# Shaping a nanobody interface against a Fur family regulator

The target was a Fur family ferric uptake transcriptional regulator from Phycicoccus.

Target sequence: MNPAVGYLTHLADQEGVTPIHNHEPSFWLRARLVDLHSRWNTGRMLTCRHVLTQPGGVFITALWLPEVMVCTSCAVDALRLPAAADLTCDRCSAPDPKTRAVAVDEQGVIVTFGLCPDCYRREMPA

Starting nanobody, numbered sequentially like the target: DVQLVESGGGLVQPGGSLRLSCAASGRTSSIFVTGWFRQAPGKAREFVVAIFDSGVALDAVSLEGRFTISRDNAKNTVYLQINSLRPEDTAVYYCASTVSPRNIRPMSPSYWAYWGQGTLVTVSS

Modelled complex:
């Protein structure tokens, strides 16, 4: 089993983060993933030191903080969301208190982001 | 509001070490992240390292782990240990903090709310 896929199950069970398991990312998500790969390939990023010592580990980044990639043990602290009153959709940038956390596996890196209900429907196949 | 005061800068030889301090006062309980930036002559400020209120630290990949941040909560002080100093580390070093994590961009100076006056580090070659 891909260790990142296993950790997505953990996120769903323990943190309430909804995995997105589709084989065709939307045009919007694909553009975000291309931008992330550019950062990863050029080293334009911040990491915890565990990323350097765990080359086969599960790493996490967020679309609200795309310059940061951390290991699983640092993720809760380093990727903390603002208080609920400041929930903002990563797709449309609108504040929405019903914004929910989702995640995808991108080649062994977990990418998490928040979607308001309308944008969630656009990203999840009906 | 939060006030930040840096100290510890000076002249050092290449290969040496230096420890900078950032003392915080005011509404320090609201600080979420404290970080260090530096600005070399004629260059933009650039991110060095940061520490969250939890103790988790973030490093710029380009700085190769030579910069270590730590915190003494009893003194409301954050430290920057700089090892294996190089002439290109010559810069004014700034402490910065933010109280809100909403859509922060740690590498961008514009997302940091409070700044110290800076302390000069000179590495002679």

All structures and outcomes here come from computed predictions of the interface, not from binding measurements.

## CDR2 and CDR3 around the target's L46 strand

The first trial combined S54Q and D59P in the binder's CDR2 with P106A and M107R in CDR3, and predicted affinity fell sharply from the starting baseline. Binder D59 had made a backbone hydrogen bond with target T47 and a salt bridge with target R49, while binder P106 and M107 had rested against target L46 and E67. Proline lacks both a backbone NH and a charge, so it may have suited position 59 poorly. The variant could not be placed reliably, however, and no single change could be blamed.

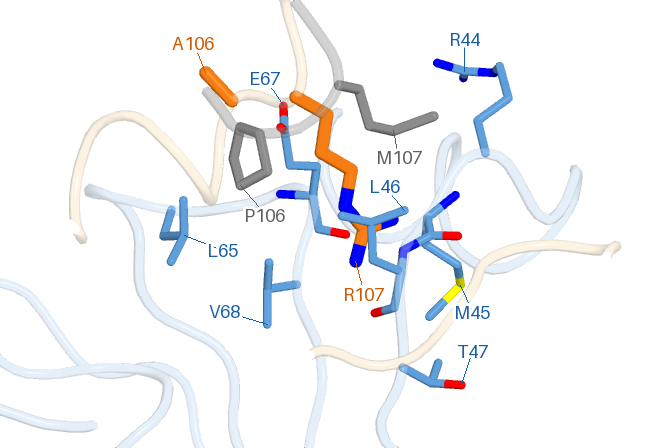
M107R and P106A laid onto the earlier pose, with old side chains in gray, new ones in orange, and target residues including L46, L65 and E67 in blue. Dashes in these pictures mark polar contacts in a single prediction; the discussion ignores those that don't recur across predictions.

With F52L, L58G, D59Y and R105P, predicted affinity again dropped steeply. In the baseline, binder F52 touched target A78, binder L58 covered target L46 and V68, and binder R105 lay along target P66 and E67. No dependable pose emerged, but glycine would strip away the greasy side chain at 58, and tyrosine could not keep the salt bridge at 59.

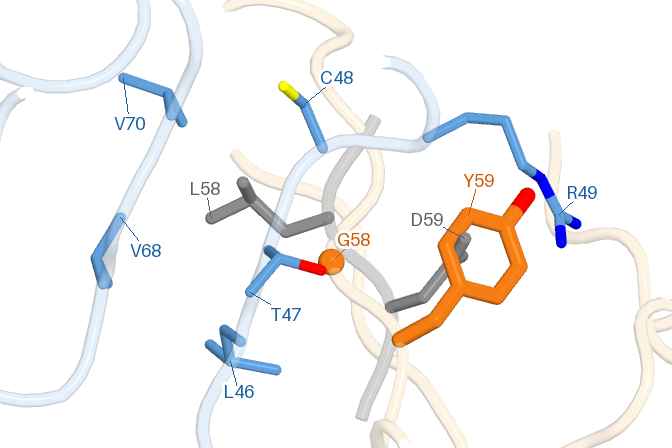
D59Y and L58G beside target L46, T47, R49 and V68.

The lone CDR2 change A57P raised predicted affinity and became part of the baseline. Both alanine and proline only grazed the target near T47 and C48, but other contacts shifted. Binder F32, V56 and L58 gained contacts with target L65, A78 and T47, respectively, while a few were lost, including that of binder V61 with target M45. Proline restricts the backbone, so it may have helped by positioning its neighbours.

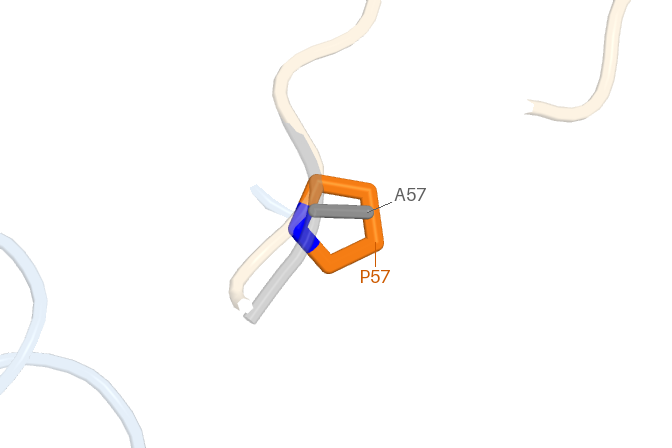
A57P in the binder, with no target residue near enough to be drawn.

Next came L58Y and M107K, which sent predicted affinity far below the new baseline. Binder L58 had nestled against target L46, T47 and V68, and binder M107 against target R44, L46 and E67. Tyrosine may have been too bulky, and lysine would bring a positive charge beside a leucine and an arginine. Without a trustworthy pose, both remained guesses.

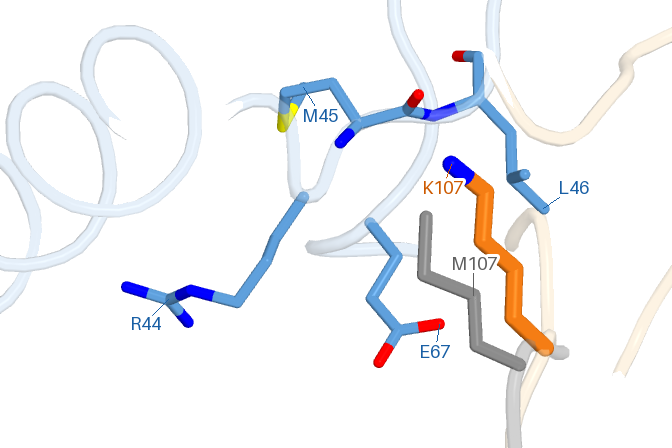
M107K overlaid on the earlier pose, near target R44, M45, L46 and E67.

## The surface around target L65 and A78

Predicted affinity fell when I31N in CDR1 was paired with I104T in CDR3. Binder I104 had leaned on target L65, whereas threonine only brushed target W64 and L65, and binder F32 lost its hold on that leucine too. Binder position 31 hardly met the target in either form. A smaller, more polar residue at 104 probably covered this hydrophobic patch less well.

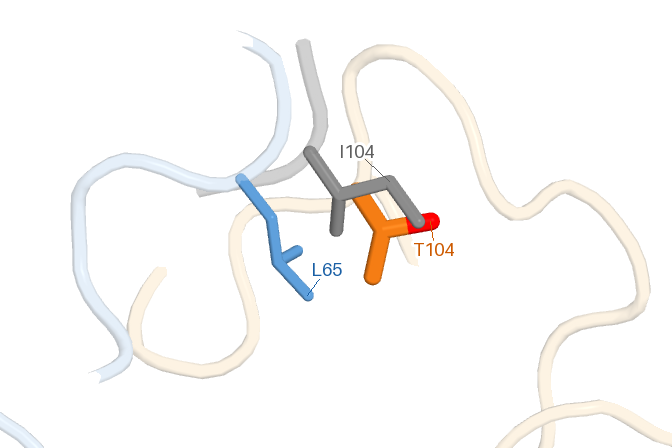
I104T next to target L65.

The CDR2 pair F52Y and L58S brought a large fall in predicted affinity. Binder F52 had sat against target L65 and A78, and binder L58 on the nearby strand. The variant had no convincing placement, but both changes introduced hydroxyl groups at largely nonpolar contacts, where burying one without a hydrogen-bond partner is costly.

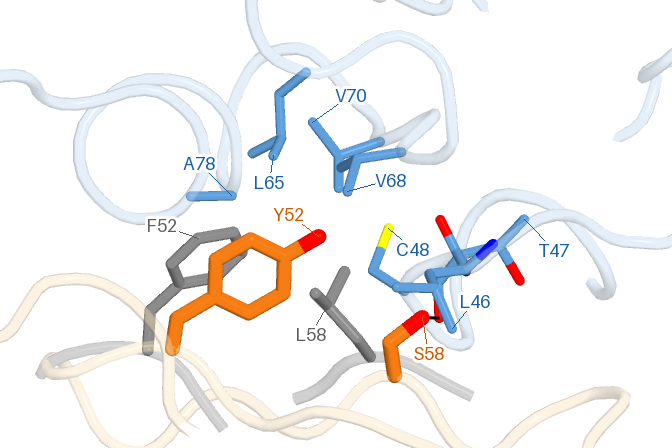
F52Y and L58S among target L46, L65, V68 and A78.

A trial of F52V, L58F, N103L and R105L also lowered predicted affinity greatly. It resized the same CDR2 side chains and replaced binder N103, whose backbone had bonded to that of target W64, and binder R105, which had lain near target R39. The pose was too uncertain to show what failed. One reading is that positions 52 and 58 needed a particular shape as well as hydrophobicity.

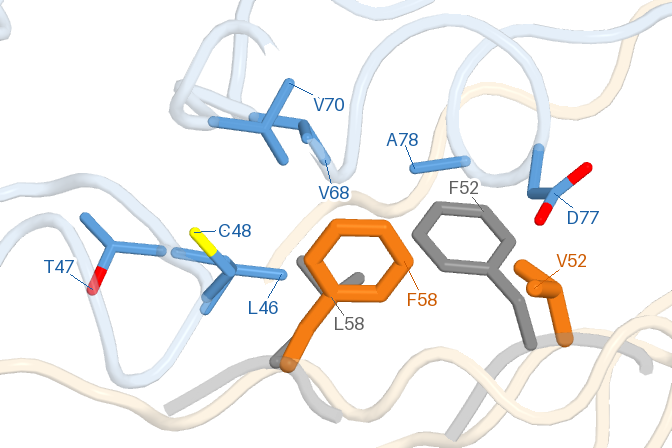
L58F and F52V with target L46, V68, V70 and A78.

## From target C74 to D90

Together, F32L, F52T, D53I and R102K drove predicted affinity down sharply. Binder F32 had touched target L65 and R80, and binder D53 had formed a salt bridge with that arginine. Binder R102 had paired with target D86 and D90 while hydrogen bonding to the backbone of target T88. Lysine keeps the charge but lacks arginine's broad fan of hydrogen-bond donors. That may have mattered, though the other changes and an unresolved pose left the cause open.

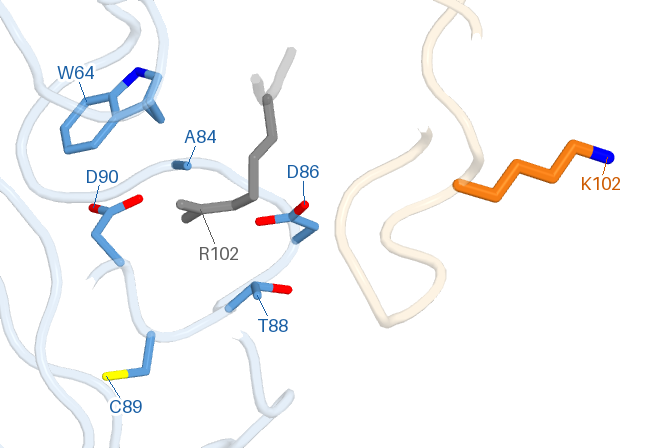
R102K placed on the earlier pose, near target W64, D86, T88 and D90.

After F32M and V56T, predicted affinity declined. Methionine at binder position 32 still reached target R80 but no longer L65. Binder V56 had fitted against target C74 and A78, while threonine merely skimmed target C74 and D77. Threonine is close to valine in shape, so its polarity was a plausible culprit, although the trial did not separate the changes.

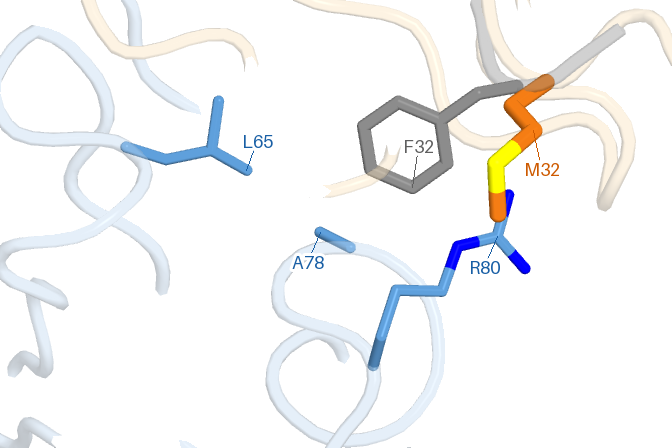
F32M beside target L65, A78 and R80.

Combining F52M with R102S likewise reduced predicted affinity. Binder M52 kept the contact with target A78 but let go of target L65. Serine at 102 offered just a hydrogen bond to target D86 in place of arginine's salt bridges and packing. It was presumably too short to span this acidic stretch, and it had no charge to complement it.

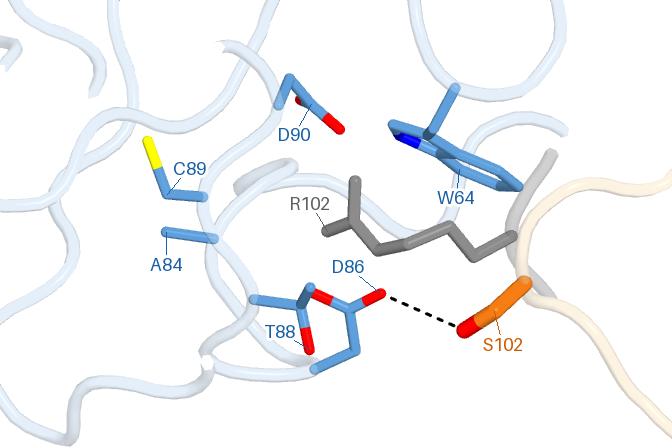
R102S with target W64, D86, T88 and D90.

Predicted affinity plunged with F52R, D53S, P101F and P106M. These changes put a charge where binder F52 had met nonpolar residues and removed the binder's acidic partner for target R80. They also enlarged two CDR3 prolines, one barely reaching target W64 and L65, the other resting on target L46 and E67. Arginine at 52 was a reasonable suspect, but there was no reliable pose to check.

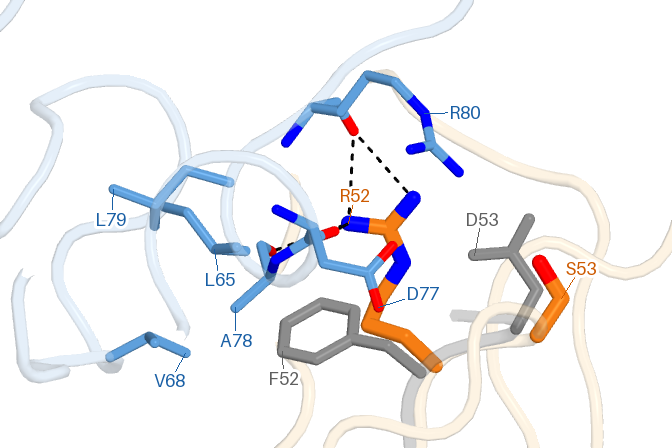
F52R and D53S near target L65, D77, A78 and R80.

F32G and P57R left predicted affinity about level, and the A57P design remained the baseline. Glycine gave up the contacts of binder F32, and the new arginine sat close to the like-charged target R49. Binder D53 lost its salt bridge, while binder S54 gained a hydrogen bond to target D77 and binder V61 returned to target M45. Such gains may have offset the losses, though the contacts did not clearly explain the tie.

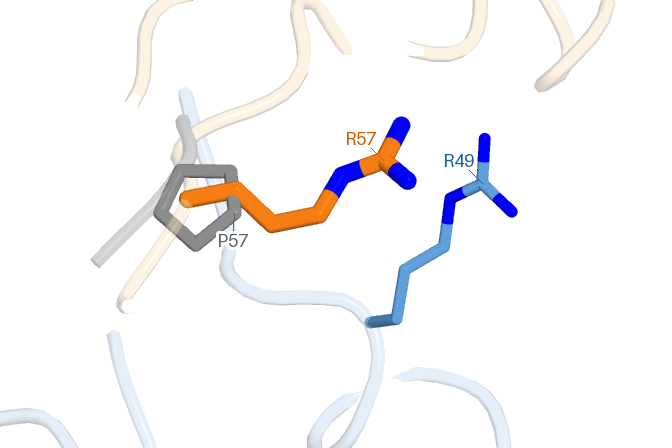
P57R beside target R49.

## Along the target's W64 to E67 loop and its surroundings

With the adjacent CDR3 changes R105L and P106L, predicted affinity rose, and both were carried forward. Binder L105 kept the packing against target P66 and E67 without holding a positive charge near target R39. Binder L106 touched target L46 and L65, and its backbone hydrogen bonded to target E67. Binder F32 and P101 also settled against target W64. Less repulsion and better hydrophobic coverage could both have contributed. R105L had appeared in an earlier losing combination, a reminder that a group's result is no verdict on each member.

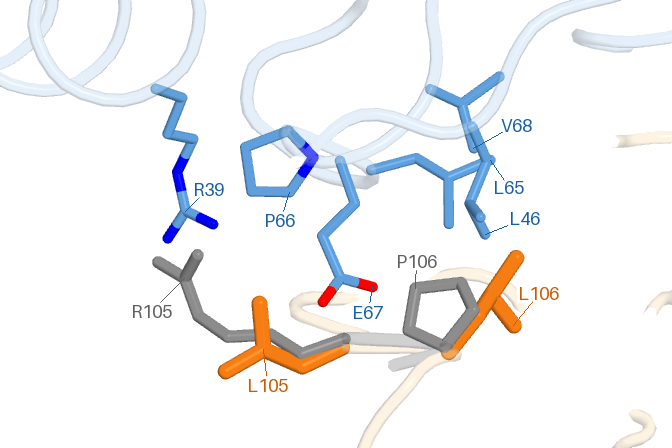
P106L and R105L with target R39, L46, L65, P66 and E67.

P101R and M107L lifted predicted affinity further and joined the baseline. Binder R101 kept the contact with target W64 and added a salt bridge and a backbone hydrogen bond to target D86, despite approaching the positive target R80. Its neighbour R102 lost its bonds to target T88 and D90. Binder L107 stayed on target L46 and E67 and preserved the backbone bond to the latter. The gain may have come from the new charge pair, the fit of leucine, or both.

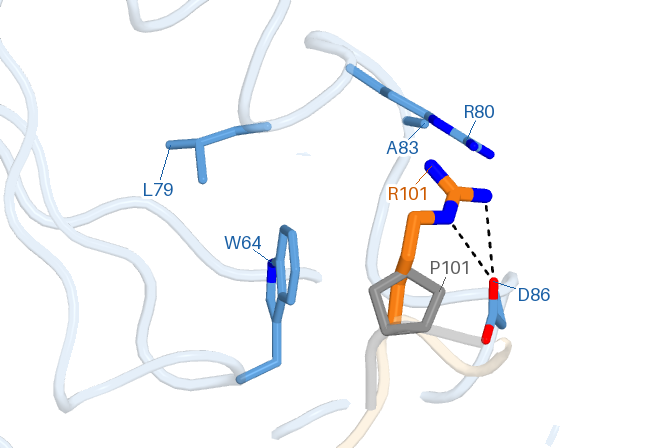
P101R among target W64, R80, A83 and D86.

Adding V56I, T98V, S100P and N103L produced a rise in predicted affinity, and this variant became the baseline. Binder I56 held the same target partners as valine, C74 and A78, with a larger side chain. Binder P100 met target P82, and binder L103 packed against target W64 where asparagine had made a backbone bond. Position 98 had no steady contact before or after. Binder D53 lost its salt bridge to target R80, but binder R101 no longer crowded that charge. Extra nonpolar packing was a likely contributor, with no change individually credited.

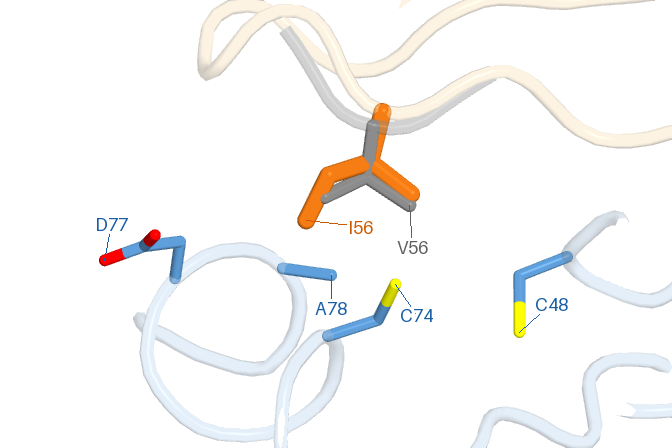
V56I beside target C48, C74, D77 and A78.

## The whole interface

That last variant was the best overall, with predicted affinity far above the start and a confidently modelled interface. It carried V56I, A57P, T98V, S100P, P101R, N103L, R105L, P106L and M107L.

Final sequence: DVQLVESGGGLVQPGGSLRLSCAASGRTSSIFVTGWFRQAPGKAREFVVAIFDSGIPLDAVSLEGRFTISRDNAKNTVYLQINSLRPEDTAVYYCASVVPRRLILLLSPSYWAYWGQGTLVTVSS

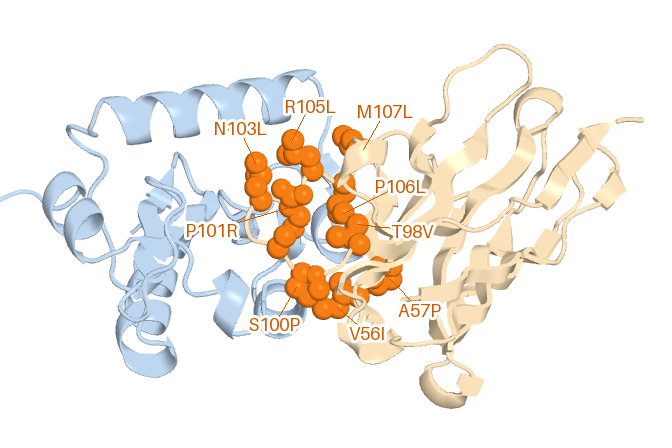
The final complex, with the target in pale blue, the binder in pale orange, and side chains that differ from the start as orange spheres.

The predictions favored a hydrophobic CDR3 run at binder positions 103 to 107, with isoleucine at 104 and leucines around it. This run covered target L46 and the W64 to E67 loop, while its backbone bonded to target W64 and E67. Beside it, they favored arginine at 102, which in the final model again paired with both target D86 and D90, and proline at 100 against target P82. Binder R101 was not among that model's main contacts.

In CDR2, the favored pattern was phenylalanine at 52 against target L65 and A78, a branched nonpolar residue at 56, proline at 57, leucine at 58 over target L46 and V68, and a backbone at 59 able to pair with target T47. Every trial that replaced binder F52, L58, D59 or R102 lowered predicted affinity, though always alongside other changes. With the same caveat, the predictions argued against polar residues at 56 and 104 and a positive charge at 107.